User: The target is an antibiotic biosynthesis monooxygenase from Streptomyces.

Target sequence: MIIVHGTTHVAPESRDAFLEEAKGTIALSLAEAGCMAYTCSEDITRPGTFHWIEEWADLETFNAHADAAHHLDFIRALADSTRIIRSAPPSGTYFDAEPLDAQRRAAMGFSISSAPGHIPS

Starting nanobody, numbered sequentially: EVQLVESGGGLVQTGGSLRLSCTASGSISSIRFIGWYRQVPGTQYELVAGIVSSGYIYYEDSVKGRFTISRDNAKNTLYLQMNSLKPEDTGMYYCAGNFRGRKDRSWGQGTQVTVSS

Folding the sequences together gives this model.
Amino acid sequence: MIIVHGTTHVAPESRDAFLEEAKGTIALSLAEAGCMAYTCSEDITRPGTFHWIEEWADLETFNAHADAAHHLDFIRALADSTRIIRSAPPSGTYFDAEPLDAQRRAAMGFSISSAPGHIPS
Amino acid sequence: EVQLVESGGGLVQTGGSLRLSCTASGSISSIRFIGWYRQVPGTQYELVAGIVSSGYIYYEDSVKGRFTISRDNAKNTLYLQMNSLKPEDTGMYYCAGNFRGRKDRSWGQGTQVTVSS
Repeated sequence: MIIVHGTTHVAPESRDAFLEEAKGTIALSLAEAGCMAYTCSEDITRPGTFHWIEEWADLETFNAHADAAHHLDFIRALADSTRIIRSAPPSGTYFDAEPLDAQRRAAMGFSISSAPGHIPS
Repeated sequence: EVQLVESGGGLVQTGGSLRLSCTASGSISSIRFIGWYRQVPGTQYELVAGIVSSGYIYYEDSVKGRFTISRDNAKNTLYLQMNSLKPEDTGMYYCAGNFRGRKDRSWGQGTQVTVSS
């Protein structure tokens, strides 16, 4: 699974335009094959900073998204939205990973306690 | 596997209305995305309208104000109310969705919409 964490910094006067463009790209991305998650969240300690979390089933589906016309159009709208401090989407952090279920986390020794009596055999 | 079945297509005059229905074999309340696509033969599929899991609704610009997407979770049914139809709206309409736990989109067989001038 390909996981992406991106950051977008949006000037106050660009906020409404950014929110409309972001909602559109979220819907269009979630419509794509292999899109497992696509979210945008505002950092509550840094108003105007937005974090993107994406999950793609594999590299093939992620590459199809990266080349999709709607995605390229959104990147371009960010460049035209003045007061965005940095071009954020291309600067994301990429991971090739799978979710860990509770049994695997317990076997690996995660310190987060399970409910009493939850011990892997 | 979630199966999708469309109905409600047909021939209508310019300015007329049609209501498309899409019935799912499984729950649509836990979708990541479900929506309507259209295709004129020889062209790519175009997303017309969709609903994401949060309830946010997307419309393609050319249909805003004329088309209304809705769902009835109890009936596992997605609707597209198409008003003020134009010849440019002619095409094969498909229901499609990304369901939780699925990698691939589920597609219906399509329903033809023809708008005569």

All structures and binding outcomes here are predictions from modelled complexes, not measurements.

Does R105H weaken binding?

Advisor: No, predicted binding looks about the same, so the starting design remains the template. In the binder's CDR3, Arg105 hydrogen-bonds to the backbone of target Ala31, at the end of a helix. Histidine keeps that bond, rests against Ala31 and also bonds to the target's Leu30 backbone. Binder Asn98 and Lys103 lose backbone bonds, however, so gains and losses may cancel.

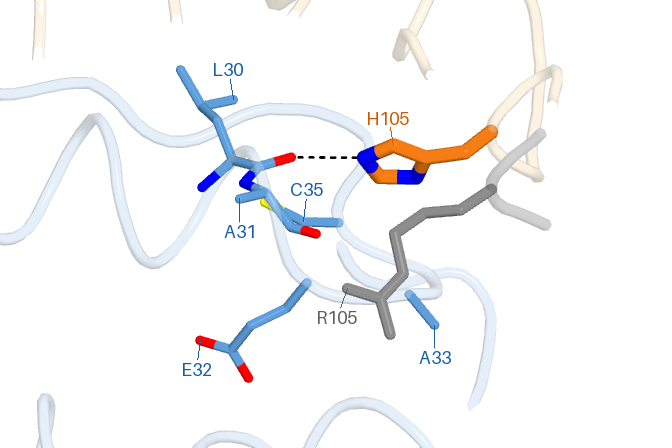
R105H, with the old side chain in gray, the new one in orange, and target Leu30, Ala31, Glu32, Ala33 and Cys35 in blue. Only one of the repeated predictions is pictured each time, with dashes for its possible hydrogen bonds; the text counts only contacts that most of the models share.

User: Is the effect of I34R on affinity enhancing, neutral or detrimental?

Advisor: Detrimental, in the prediction. Neither isoleucine nor arginine at this CDR1 position makes steady contact with the target, so the effect is probably indirect. Binder Lys103 loses its backbone bond with target Gly34 and its salt bridge to target Asp58, suggesting that the mutation disturbs CDR3.

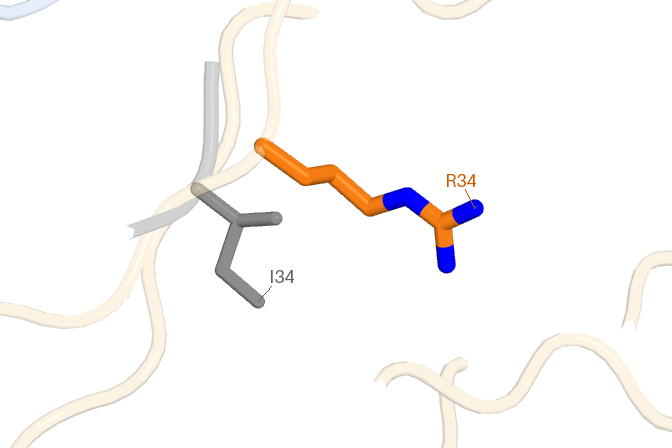
I34R, with no target residue close enough to draw.

User: Is the R105F variant predicted to improve on the template?

Advisor: No, it is a large step backward. Phenylalanine cannot make arginine's hydrogen bond to target Ala31, and its broad ring may fit poorly there. The variant yields no reliable bound structure, so the cause remains uncertain.

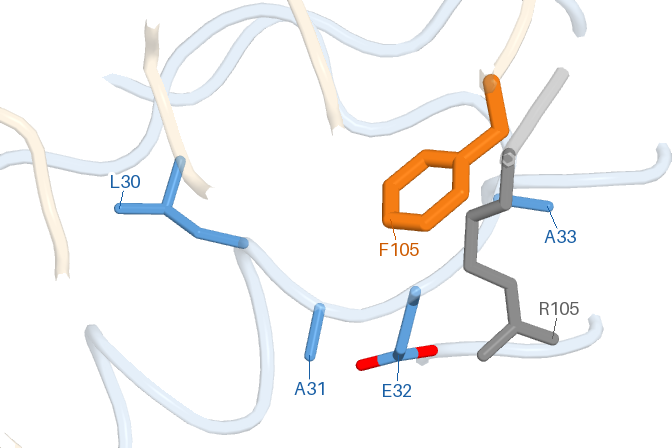
R105F beside target Leu30, Ala31, Glu32 and Ala33.

User: Is R32Y expected to keep, gain or lose binding?

Advisor: It is likely to lose a great deal. Arg32, in the binder's CDR1, lies against target Met36 and hydrogen-bonds to the backbone of target Cys35. With tyrosine, the complex cannot be modelled with confidence, so there are no new contacts to explain the loss.

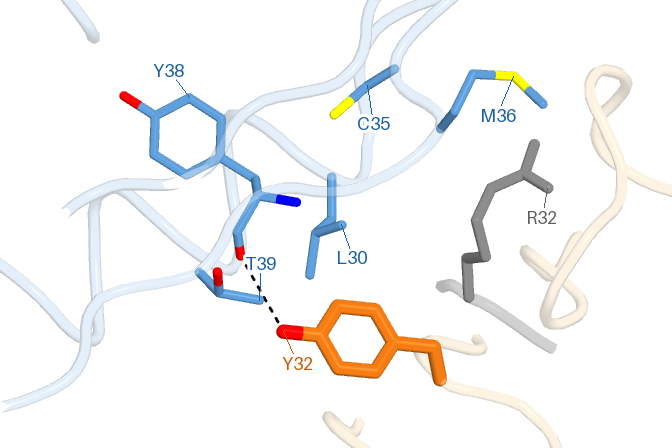
R32Y beside target Leu30, Cys35, Met36, Tyr38 and Thr39.

User: With F33V, is binding increased, decreased or unchanged?

Advisor: Essentially unchanged in the model, and the template stays. Binder Phe33, in CDR1, covers Leu30 and Ala31 on the target helix, and the much smaller valine touches both as well. This nonpolar patch apparently does not require an aromatic ring.

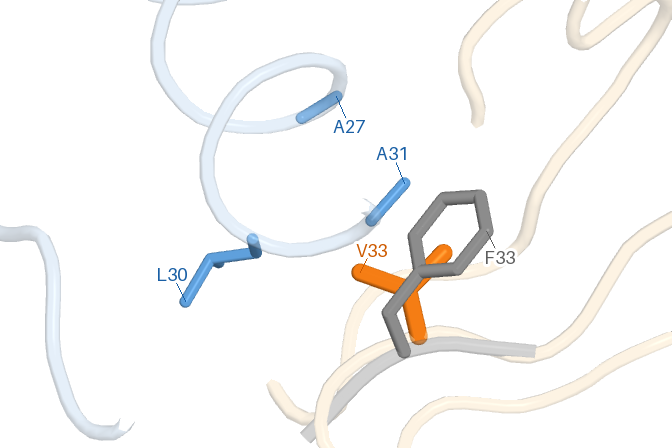
F33V beside target Ala27, Leu30 and Ala31.

User: Does the I34M variant bind less or more avidly than the template?

Advisor: Less avidly, by prediction. Methionine, like isoleucine, has no lasting contact with the target. Binder Lys103 now touches target Met36 but again loses its salt bridge to target Asp58. Since both a charged and a nonpolar replacement fare worse, the branched shape of Ile34 may help support the binding loops.

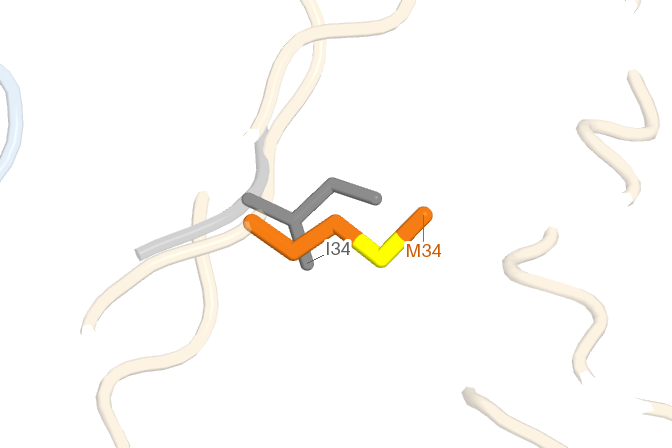
I34M, with no target residue near enough to show.

User: Does V52I weaken binding?

Advisor: No, it is predicted to strengthen it, and this variant becomes the template. Val52, in the binder's CDR2, sits against target Ala27 and Leu30, and isoleucine has the same partners. Its extra carbon plausibly fills the space against this hydrophobic face of the helix more snugly.

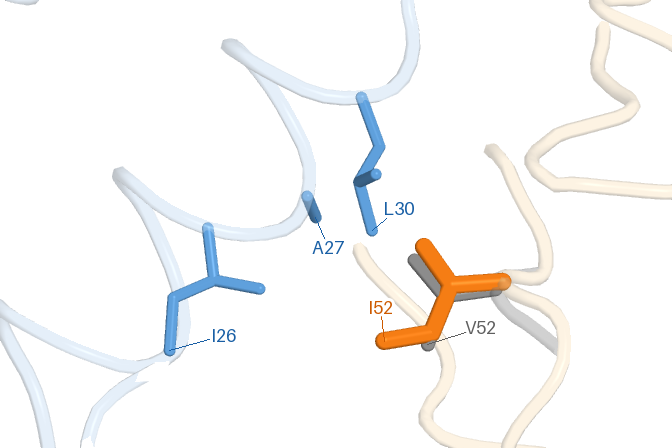
V52I beside target Ile26, Ala27 and Leu30.

User: How would you classify F33Y: enhancing, neutral or detrimental?

Advisor: Strongly detrimental to predicted affinity. Binder Phe33 contacts target Leu30 and Ala31, whereas tyrosine gives no trustworthy binding arrangement. The only addition is a hydroxyl, which may crowd the site or become buried without a hydrogen-bond partner.

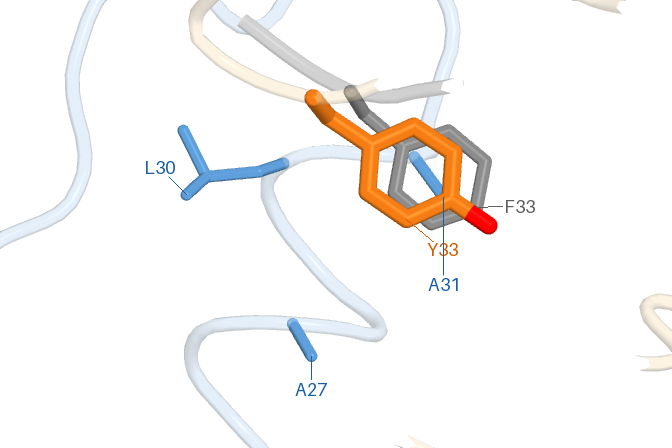
F33Y beside target Ala27, Leu30 and Ala31.

User: Is R105G predicted to be an improvement on the template?

Advisor: No, it falls far behind. In this template, binder Arg105 bonds to the backbone of target Ala31 and leans against target Ala33. Glycine keeps neither contact, and binder Lys103 loses its backbone bond with target Gly34. Removing the side chain probably leaves a gap and may loosen CDR3.

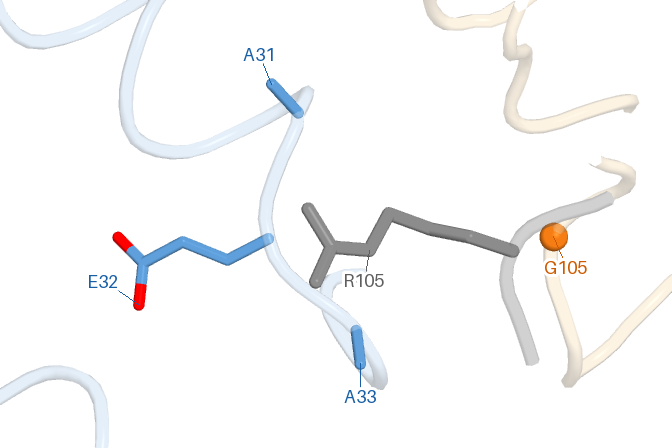
R105G beside target Ala31, Glu32 and Ala33.

User: Should R105L keep, gain or lose binding?

Advisor: It is likely to gain binding, and it joins V52I in the template. Leucine gives up arginine's hydrogen bond but nestles against target Ala31, Glu32 and Ala33, where the helix turns into a loop. Binder Asn98 also shifts a backbone bond from target Glu32 to Cys35. Fit seems to matter more than charge at position 105: glycine offers nothing to fill the space, and phenylalanine may be too bulky.

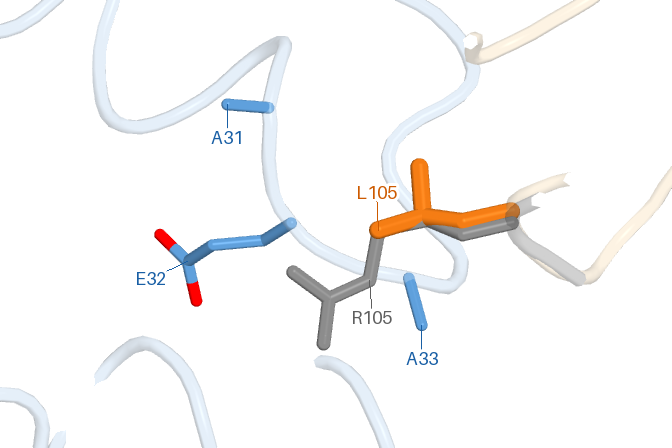
R105L beside target Ala31, Glu32 and Ala33.

User: On this template, does F33V leave binding increased, decreased or unchanged?

Advisor: Again about unchanged in the prediction, so Phe33 stays. Valine preserves the contacts with target Leu30 and Ala31. The binder's framework residues Tyr37 and Leu47 settle against Ala31, while its Tyr56 loses touch with target Ala27, with no clear net benefit.

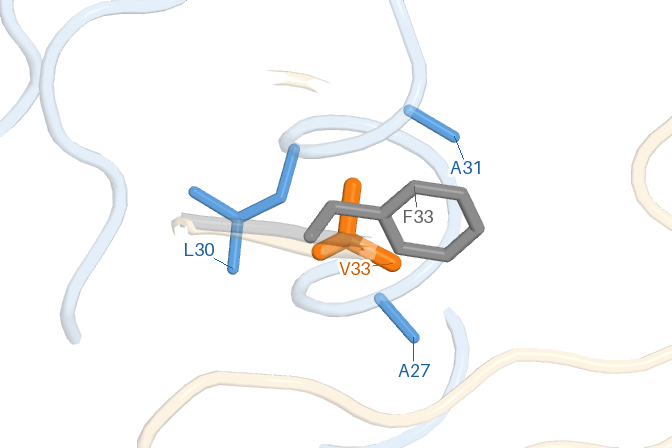
F33V on the updated template, beside target Ala27, Leu30 and Ala31.

User: Does the R32F variant bind less or more avidly?

Advisor: About equally avidly in the model, so it is not carried forward. Binder Arg32 now both touches target Met36 and bonds to its backbone. Phenylalanine keeps only the nonpolar contact, which suggests that the bond is dispensable here. Tyrosine's much poorer result could reflect its hydroxyl or the earlier template, and these variants cannot separate the two.

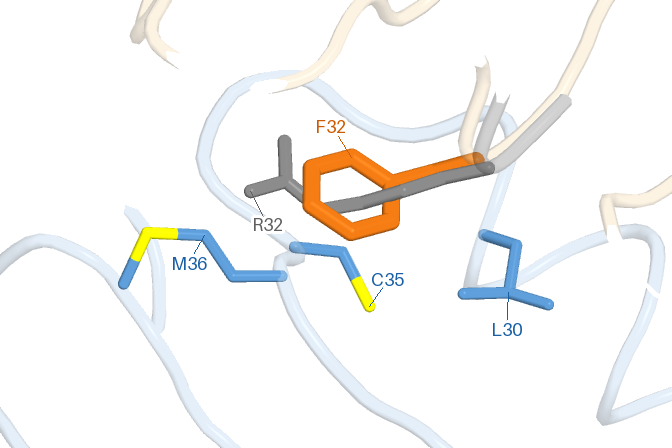
R32F beside target Leu30, Cys35 and Met36.

User: Does Y56N weaken binding?

Advisor: Yes, it is predicted to. Tyr56, in the binder's CDR2, lies across target Lys23 and Ala27, while asparagine makes no steady contact. It is probably too short and polar to replace a ring that can cover alanine and the hydrocarbon stretch of lysine.

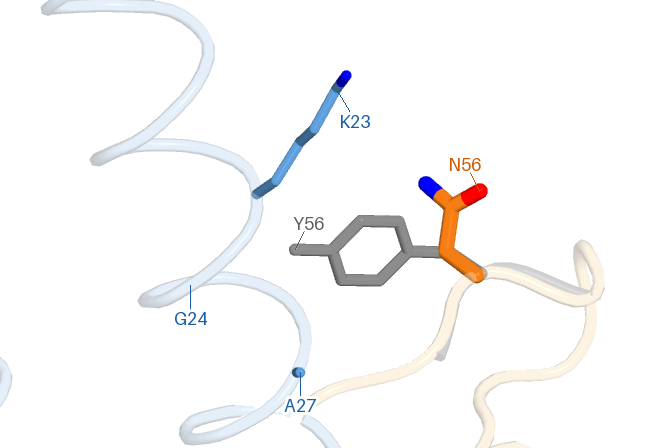
Y56N beside target Lys23, Gly24 and Ala27.

User: Is N98V enhancing, neutral or detrimental?

Advisor: Severely detrimental, by prediction. Asn98, in the binder's CDR3, hydrogen-bonds to the backbone of target Leu30 and Cys35, linking the helix end and the following loop. Valine's side chain cannot make such bonds, which may be why no dependable complex emerges.

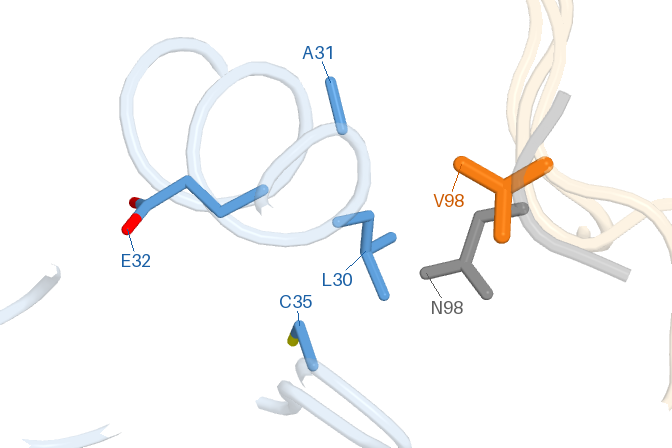
N98V beside target Leu30, Ala31, Glu32 and Cys35.

User: Is the F33L variant predicted to improve on the template?

Advisor: Yes, it is an improvement and becomes the template. Leucine retains phenylalanine's contacts with target Leu30 and Ala31 and adds target Ala27, though binder Tyr56 lets go of that alanine. Binder Tyr37 and Leu47 close in on Ala31, and Leu47 also meets target Leu28. Longer than valine and less bulky than a ring, leucine may let the helix seat more closely.

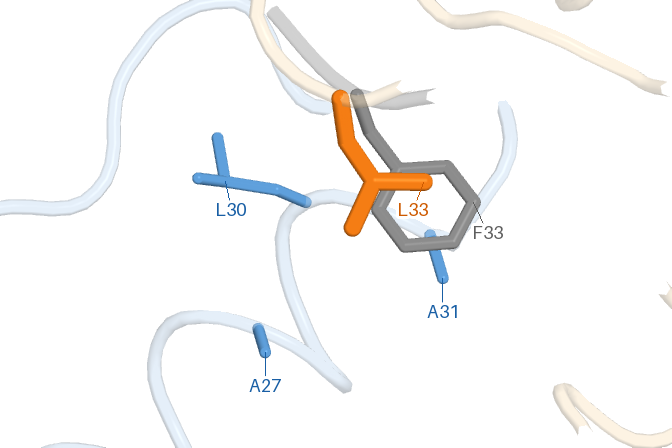
F33L beside target Ala27, Leu30 and Ala31.

User: Is N98R expected to keep, gain or lose binding?

Advisor: It is likely to lose substantially. Arginine keeps asparagine's bonds to the backbone of target Leu30 and Cys35, and even adds one to target Glu32. Yet binder Arg32 loses its nonpolar contact with target Met36, binder Leu33 parts from target Ala27, and binder Leu47 from target Leu28. The long side chain may prop the surfaces apart, so extra hydrogen bonding need not mean a better interface.

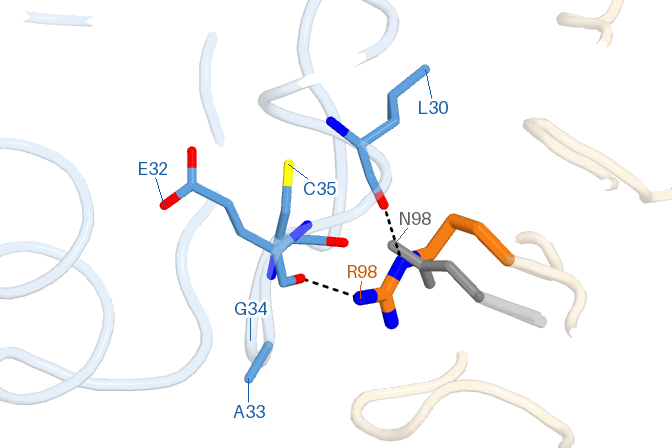
N98R beside target Leu30, Glu32, Ala33, Gly34 and Cys35.

User: With L33T, is binding increased, decreased or unchanged?

Advisor: Decreased, in the prediction. Threonine still touches target Leu30 and Ala31 and gains a bond to the Leu30 backbone, but it lacks leucine's contact with target Ala27. The hydrogen bond apparently does not repay the lost hydrophobic coverage.

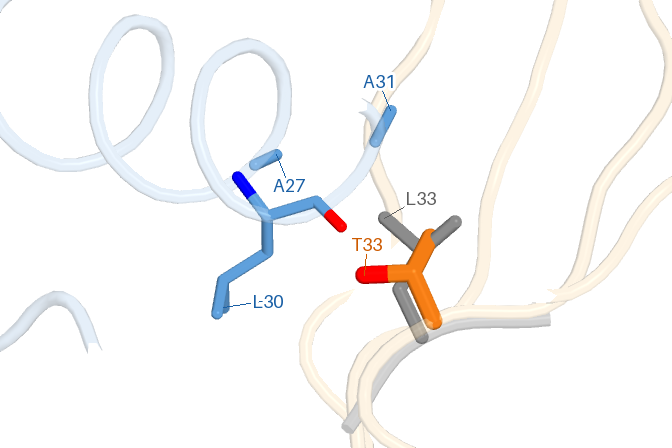
L33T beside target Ala27, Leu30 and Ala31.

User: Which design is best overall, and what does this target want from a binder?

Advisor: The best is F33L+V52I+R105L, which has a confidently modelled interface and is predicted to bind far better than the starting design.

Final sequence: EVQLVESGGGLVQTGGSLRLSCTASGSISSIRLIGWYRQVPGTQYELVAGIISSGYIYYEDSVKGRFTISRDNAKNTLYLQMNSLKPEDTGMYYCAGNFRGRKDLSWGQGTQVTVSS

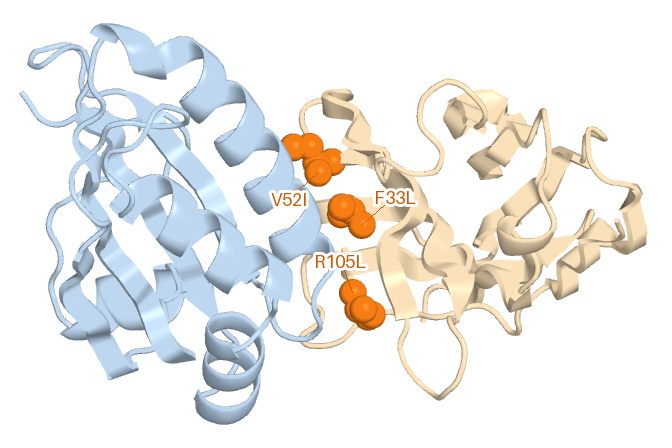
The whole final complex, with the target in pale blue, the binder in pale orange and the side chains that differ from the start as orange spheres.

The predictions favor medium-sized aliphatic side chains along the target helix and its exit: binder Leu33 against target Ala27, Leu30 and Ala31, binder Ile52 against target Ala27 and Leu30, and binder Leu105 against target Ala31, Glu32 and Ala33. They also favor a compact hydrogen-bonding residue at binder position 98, where asparagine engages the backbone of target Leu30 and Cys35.

Around this core, the models prefer tyrosine to asparagine at binder position 56, over target Lys23, and accept arginine or phenylalanine at position 32, against target Met36. The binder's Tyr37, Leu47 and Tyr58 also line the helix, and its Lys103 pairs with the backbone of target Gly34, though no variant tests these positions directly.

On the binder, the predictions argue against tyrosine or threonine at 33, glycine or phenylalanine at 105, valine or arginine at 98 and, at least in the starting design, tyrosine at 32. They also favor leaving Ile34 in place, even though it makes no steady contact with the target.